# Designing an antibody Fv against a TusA family sulfurtransferase

The target is a TusA family sulfurtransferase from Methanomicrobiales. Its site combines a lysine-rich N-terminal stretch with neighboring strands and loops bearing acidic and hydrophobic side chains.

Target sequence: MAKQKKLDISGKTSPYCLSVVEKKAKALSPSGELFITCDNFPAVTTFIPRIAREGGLSMEIAQLPDGHWEIRLARK

Starting design: VH: QVQLVQSGAEVKKPGSSVKVSCKASGGNFDDSTIHWVRQAPGQGLEWIGRIQLETDVTNYNQKFKGRATITADKSTSTAYMELSSLRSEDTAVYYCARVISIDDVEFTYWGQGTLVTVSS VL: QIQLTQSPSSLSASVGDRVTITCSASSSTNFLYWYQQKPGKAPKAWIYYTSSLASGVPSRFSGSGSGTDYTLTISSLQPEDFATYYCQQDGIRHGTFGGGTKVEIK

Computed backbone of the complex, before any changes:
Amino acid sequence: MAKQKKLDISGKTSPYCLSVVEKKAKALSPSGELFITCDNFPAVTTFIPRIAREGGLSMEIAQLPDGHWEIRLARK
Amino acid sequence: QVQLVQSGAEVKKPGSSVKVSCKASGGNFDDSTIHWVRQAPGQGLEWIGRIQLETDVTNYNQKFKGRATITADKSTSTAYMELSSLRSEDTAVYYCARVISIDDVEFTYWGQGTLVTVSS
Amino acid sequence: QIQLTQSPSSLSASVGDRVTITCSASSSTNFLYWYQQKPGKAPKAWIYYTSSLASGVPSRFSGSGSGTDYTLTISSLQPEDFATYYCQQDGIRHGTFGGGTKVEIK
């Protein structure tokens, strides 16, 4: 069974974005994926990449047509 | 053990509002996403919107933006959907559906439905 | 917004038939689900994530697809399978249902 979690943090400030993302990233199972939608530029460019690196997670980023970012985190 | 219980049927006049409740039990309410879906008589399912309780972020079907308001009270584990400026075409069964993560697997549970009838 | 087109809108089949229902998305999605609904009842989760059967769903059901094209297949139709089946796309920002496929006794 695929283990996928979806998280929308659009409209939230960077400290809030960081706390929720960090909690979910730490809880990510070995086969799990975390998809995040975000509209906060510092979170997308700096904070989430740092969380991924410190957690040993792979990260993929795509910008959606409406200008939001979709970020995929997974275990390597 | 997950259960969703919705408020009872309502009869409303055009131009009024309705607020349907959805009380959840079982699992972590705050880890839930609550969807609202309606079904007019003889029709298919129509997504109204959702609230992700961990972030309190709401998303709405554009058709209902400006008329639908989805909220939740975490202290009572209850979600609400309010629809304003009711018209006869809003007559439908309104469902809440709860997506909850258990051991990193998502599960979807549905309430029993609430009939809302809009008539003069 | 992603639109979902289900085909056929209805079908008649006999017990034992192989039935295939399709769901076409207007753009690619990763979050495709199937629901079963019987008259007067709430929908039930049927297939998660394209192909993962919900608890209690018989193994004669299968789901497949990727990108924009998805299917639900019943390998040998049983009397209890007569229902309406809906696909749903439930992405992070938007949800959408297909129009439904009613499976009836021939």

All structures and outcomes here are computed predictions, untested by experiment. H: and L: mark the binder's heavy and light chains, each numbered sequentially; unprefixed residues belong to the target.

Initially, H:Gln52 and H:Thr55 hydrogen-bond to the target's backbone, L:Asp90 pairs with Lys6, and L:Arg93 pairs with Asp8 and Asp66.

## Variant 1: L:F31Q/L:I92F

True or false: relative to the starting design, L:F31Q/L:I92F is predicted to favor binding.

Result: False; it would disfavor binding.

Both original residues rest against Lys6 and Phe35. L:Gln31 instead hydrogen-bonds to Gln4, while L:Phe92 only grazes the surface, suggesting a costly loss of nonpolar packing. The start remains the running best.

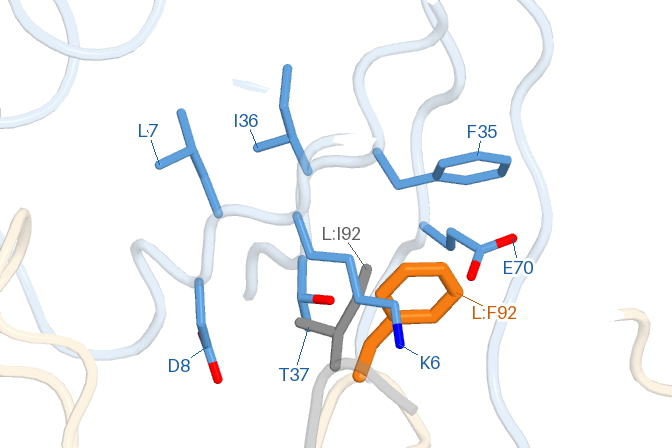
L:I92F near Lys6 and Phe35, with the old side chain gray, the new one orange and target residues blue. The close-ups each come from a single predicted structure, whose polar contacts are dashed; the text counts only contacts that most of the models share.

## Variant 2: H:E54V/H:I102D/L:I92M

Is H:E54V/H:I102D/L:I92M bad news for predicted binding?

Result: No, it's good news, and this becomes the running best.

Flexible L:Met92 keeps Lys6, Phe35 and Thr37 and exchanges Asp8 for Ile36 and Glu70, perhaps fitting the strands better than branched isoleucine. H:Val54 trades a Lys24 salt bridge for Val20 packing and a backbone hydrogen bond to Tyr16. H:Asp102 has no stable contact. Their contributions cannot be separated.

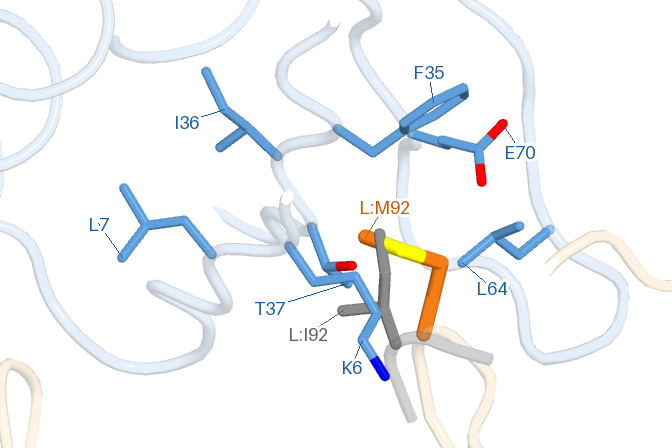
L:I92M beside Phe35, Ile36 and Glu70.

## Variant 3: H:D104R/L:R93K

Does H:D104R/L:R93K impair modelled binding?

Result: Yes, severely.

L:Arg93 bridges Asp8 and Asp66 and hydrogen-bonds to Ser10 and His68. Of these bonds, lysine keeps only the Asp8 bridge, probably because one amine cannot span arginine's partners. H:Arg104, replacing an unengaged aspartate, brushes the like-charged Lys3.

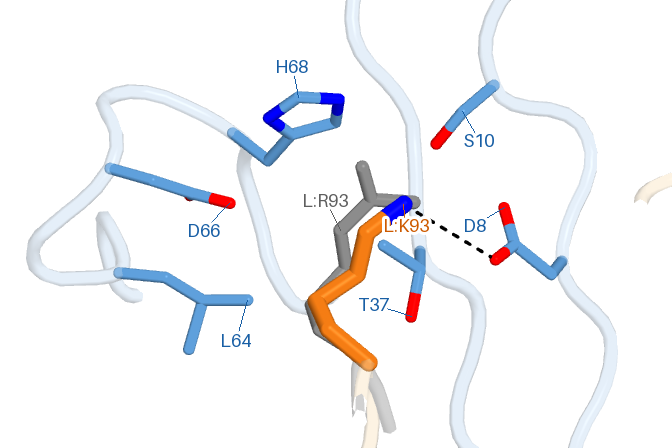
L:R93K near Asp8 and Asp66.

## Variant 4: H:N59M/H:D103T/L:R93G

Is predicted binding worse or better with H:N59M/H:D103T/L:R93G?

Result: Worse.

Lacking a side chain, L:Gly93 forfeits both salt bridges. H:Met59 skims Asp8 as asparagine does. Gains, including a backbone hydrogen bond from H:Thr103 to Lys5, apparently fail to compensate.

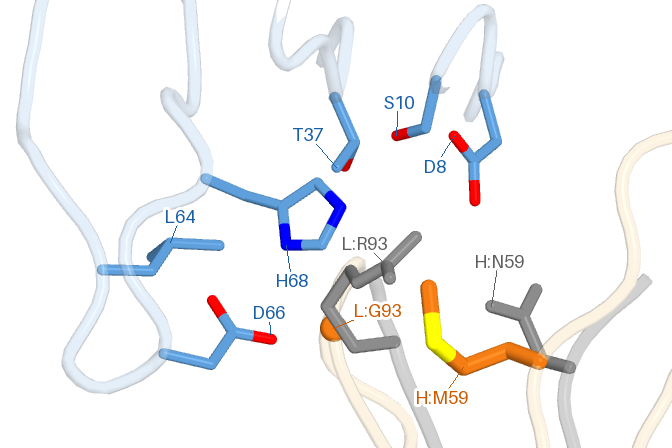
L:R93G and H:N59M with Asp8, Asp66 and His68.

## Variant 5: H:D104E/L:G91M

Can you tell whether H:D104E/L:G91M damages the interface?

Result: Yes, binding is expected to suffer greatly.

Neither new side chain holds a contact, and L:Arg93 loses Asp8 and Leu64. Replacing the small L:Gly91 beside Lys6 may distort their shared loop.

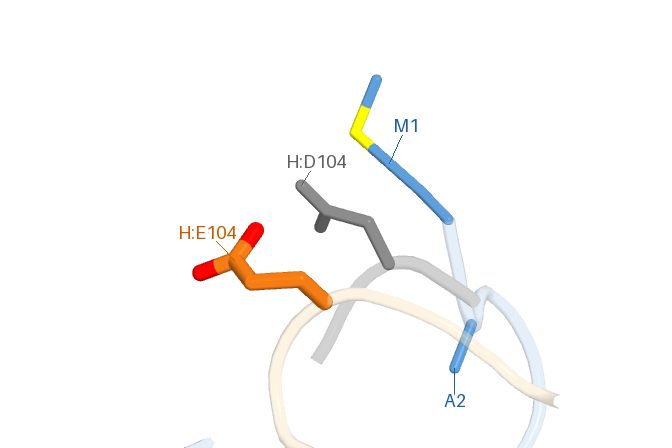
H:D104E with Met1 and Ala2.

## Variant 6: H:R50Y/H:D56S/H:V57H

Does the H:R50Y/H:D56S/H:V57H variant still hold onto the target as well as before?

Result: No, its predicted hold is far weaker.

Beforehand, H:Val57 nestles against Asp8, Ile9 and Lys12, H:Asp56 skims Lys12, and H:Arg50 lies near Lys6. The new rings might crowd this area, but the variant cannot be placed reliably enough to tell.

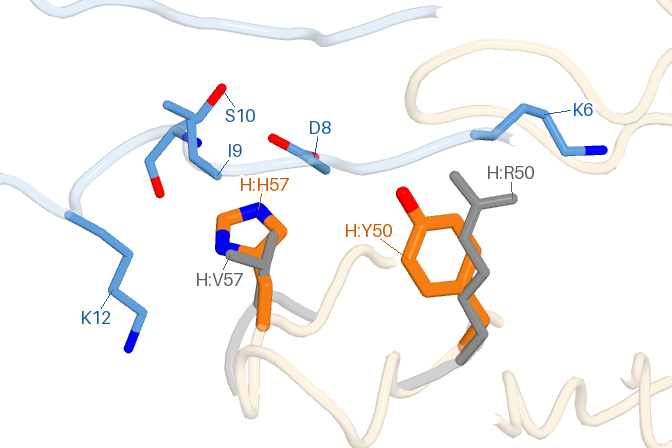
H:V57H and H:R50Y with Lys6, Asp8 and Lys12.

## Variant 7: H:V105P/L:N30R

True or false: relative to the running best, H:V105P/L:N30R is predicted to favor binding.

Result: True, and both substitutions carry forward.

Where asparagine only grazes the target, the longer L:Arg30 lies against Phe35 and reaches Glu70 with a complementary charge. H:Pro105, like valine, makes no lasting contact but may stiffen its loop, where H:Asp102 now pairs with Lys24.

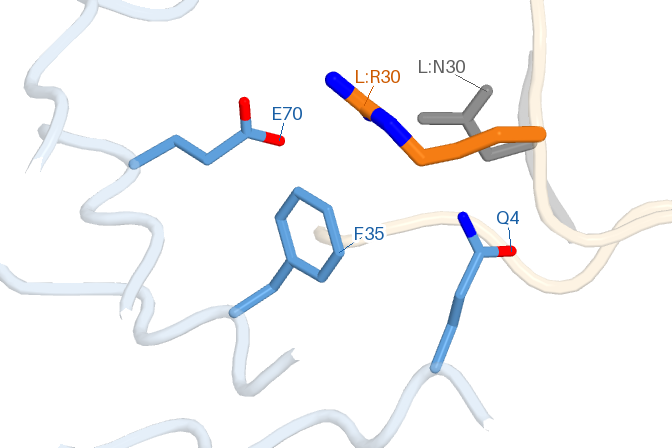
L:N30R beside Phe35 and Glu70.

## Variant 8: H:D102Y/L:R30N/L:M92I

Is H:D102Y/L:R30N/L:M92I bad news for predicted binding?

Result: Yes, very bad news.

The substitutions remove the charged partners of Lys24 and Glu70, along with the methionine lying across the strands. No dependable binding arrangement emerges, so the new contacts are unknown.

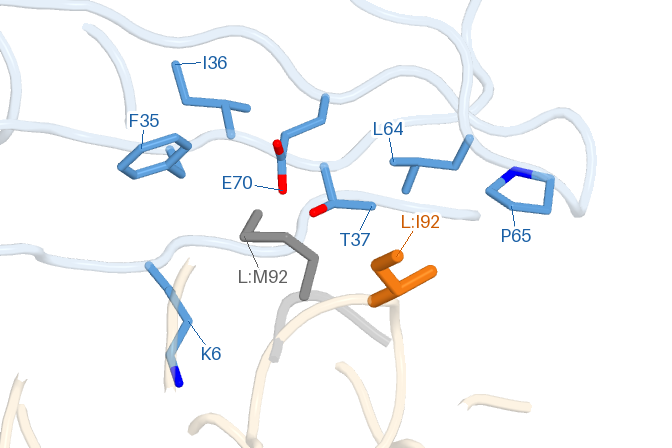
L:M92I with Lys6, Phe35 and Thr37.

## Variant 9: H:D102I/L:G91N/L:R93Y

Does H:D102I/L:G91N/L:R93Y impair modelled binding?

Result: Yes, greatly.

H:Ile102 touches Leu7 and Lys24 but cannot form a salt bridge. L:Tyr93 hydrogen-bonds to Asp66 in place of two bridges, and L:Asn91 finds no steady partner. Lost charge pairing is a plausible cause.

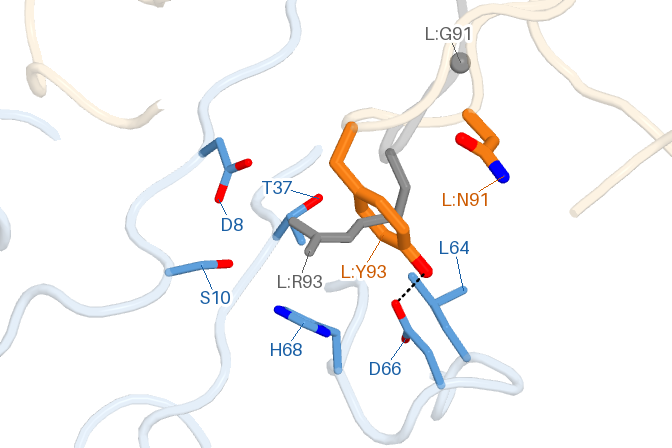
L:R93Y and L:G91N with Asp8, Leu64 and Asp66.

## Variant 10: H:D102I/L:R30N/L:M92I

Is predicted binding worse or better with H:D102I/L:R30N/L:M92I?

Result: Far worse.

Restoring these starting residues removes their bridges to Lys24 and Glu70, and L:Ile92 misses Ile36 and Thr37. H:Asp103 takes over Lys24, seemingly without offsetting the losses.

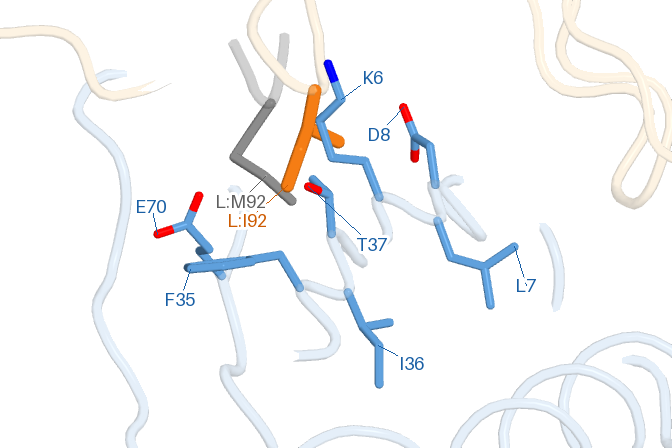
L:M92I near Phe35, Ile36 and Thr37.

## Variant 11: L:Y49L/L:R93Y

Can you tell whether L:Y49L/L:R93Y damages the interface?

Result: Yes, binding is expected to suffer.

L:Leu49 gives up the aromatic ring's packing against Lys3 and Gln4. L:Tyr93 rests on Thr37, Leu64 and Asp66, but a neutral ring probably serves this acidic patch poorly.

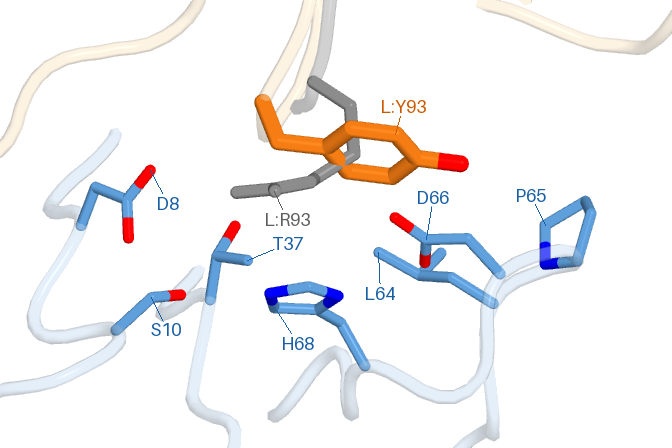
L:R93Y beside Thr37, Leu64 and Asp66.

## Variant 12: H:R50M/H:E106Y/L:R93Y

Does the H:R50M/H:E106Y/L:R93Y variant hold on as well as the running best?

Result: No, it is predicted to hold on far less well.

H:Arg50 and H:Glu106 have little or no target contact, making the loss of L:Arg93's bridges a natural suspect. The modelled complex is too uncertain to confirm this.

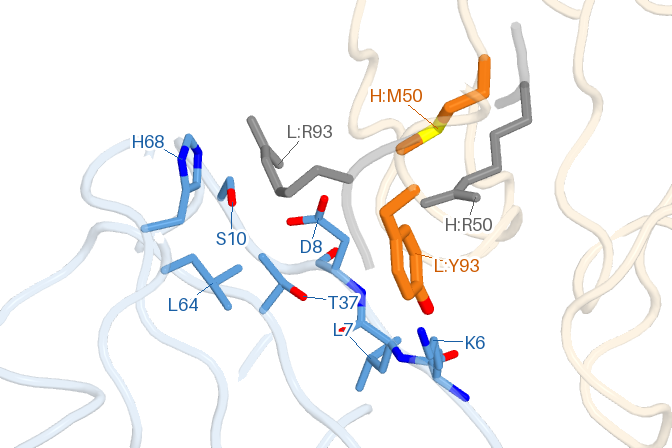
L:R93Y and H:R50M with Lys6, Asp8 and His68.

## Variant 13: L:Y33F/L:R93Q

True or false: relative to the running best, L:Y33F/L:R93Q is predicted to favor binding.

Result: False; it would disfavor binding.

L:Gln93 keeps Leu64 and His68 packing and hydrogen-bonds to Asp66, yet loses both salt bridges, suggesting that polarity cannot replace charge. L:Phe33 also loses tyrosine's faint touch on Lys6.

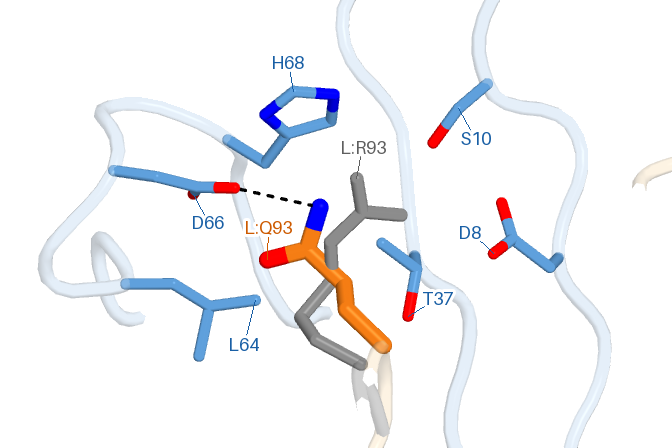
L:R93Q near Asp8, Asp66 and His68.

## Variant 14: H:S101E/L:G95S

Is H:S101E/L:G95S bad news for predicted binding?

Result: No, it's good news, and this becomes the running best.

Neither original residue has a stable contact, nor does L:Ser95. H:Glu101 gains a backbone hydrogen bond to Lys5, and its negative charge may suit the surrounding lysines. Either substitution could contribute.

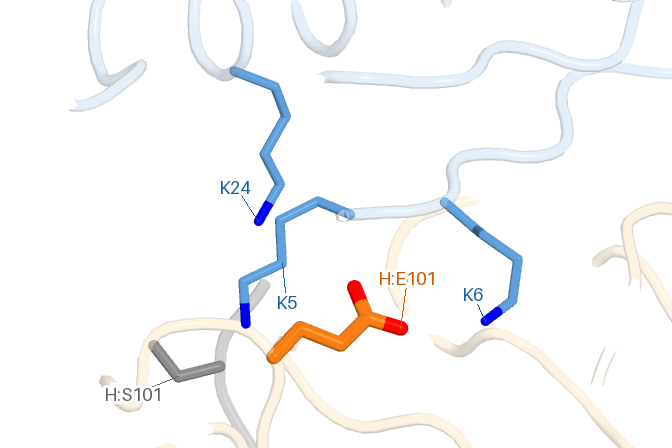
H:S101E with Lys5, Lys6 and Lys24.

## Variant 15: H:V54E/L:R30N

Does H:V54E/L:R30N impair modelled binding?

Result: Yes, it does.

H:Glu54 retains Val20 and regains the Lys24 bridge but loses the Tyr16 hydrogen bond. L:Asn30 loses Glu70 and most contact with Phe35. With H:Asp102 already serving Lys24, a second partner may add little.

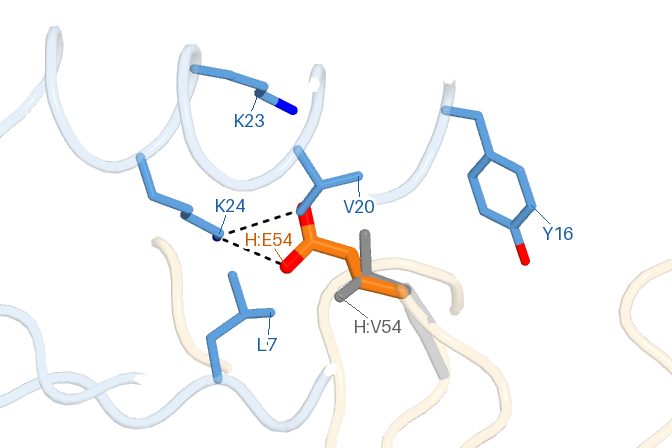
H:V54E near Tyr16, Val20 and Lys24.

## Variant 16: L:F31V/L:Y49H/L:D90E

Is predicted binding worse or better with L:F31V/L:Y49H/L:D90E?

Result: Much worse.

L:Phe31 covers Gln4, Lys6 and Phe35, and L:Tyr49 covers Met1 and Lys3; their smaller replacements hardly reach the target. L:Glu90 keeps the Lys6 bridge but loses the backbone hydrogen bond. Together these changes likely loosen the N-terminal stretch.

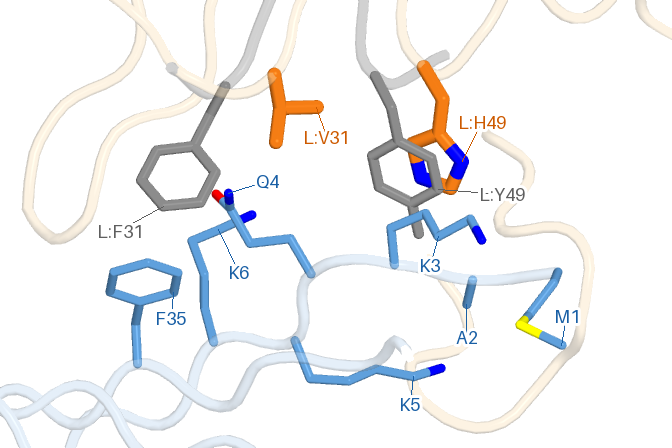
L:Y49H and L:F31V with Met1, Gln4 and Phe35.

## Variant 17: H:E106S/L:R93W

Can you tell whether H:E106S/L:R93W damages the interface?

Result: Yes, binding is expected to suffer badly.

L:Trp93 leans on Leu64 and Pro65, abandoning both aspartates. H:Ser106 loses slight contacts with Gln4 and Lys5, and backbone hydrogen bonds to Lys5 and Lys12 disappear elsewhere. Bulk appears a poor exchange for these polar bonds.

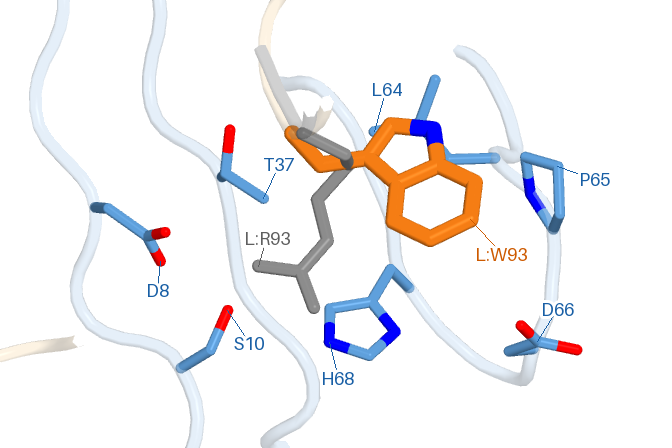
L:R93W near Leu64, Pro65 and Asp66.

## The final design

Variant 14 is the overall best, with far better predicted binding than the start. It carries H:E54V/H:S101E/H:I102D/H:V105P and L:N30R/L:I92M/L:G95S.

Final sequence: VH: QVQLVQSGAEVKKPGSSVKVSCKASGGNFDDSTIHWVRQAPGQGLEWIGRIQLVTDVTNYNQKFKGRATITADKSTSTAYMELSSLRSEDTAVYYCARVIEDDDPEFTYWGQGTLVTVSS VL: QIQLTQSPSSLSASVGDRVTITCSASSSTRFLYWYQQKPGKAPKAWIYYTSSLASGVPSRFSGSGSGTDYTLTISSLQPEDFATYYCQQDGMRHSTFGGGTKVEIK

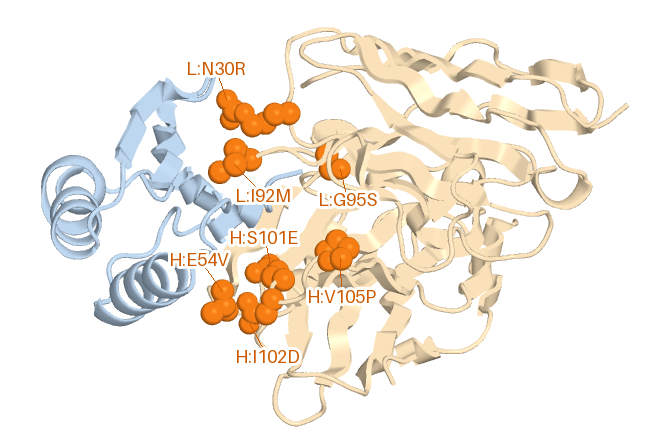
The final complex, target pale blue and binder pale orange, with side chains that differ from the start as orange spheres.

## What this target wants

Every variant combines substitutions, so preferences at single positions are inferences.

The predictions favor matched charges: L:Arg93 between Asp8 and Asp66, L:Arg30 at Glu70, L:Asp90 at Lys6, and an acidic heavy-chain loop with H:Glu101 near Lys5 and H:Asp102 at Lys24. They also favor flexible, nonpolar L:Met92 across the strands, aromatic L:Phe31 and L:Tyr49 along the N-terminal stretch, and compact H:Val54 and H:Val57 against Val20 and Ile9, respectively. Polar H:Gln52 and H:Thr55 bond to the target's backbone, though neither is varied here.

The predictions most consistently disfavor replacing L:Arg93: every variant that does so fares worse, even with lysine. They also argue against enlarging L:Gly91, shrinking the two aromatics, or returning L:Arg30 to asparagine. Replacing H:Arg50 deserves caution too, since neither variant that does so yields a reliable complex.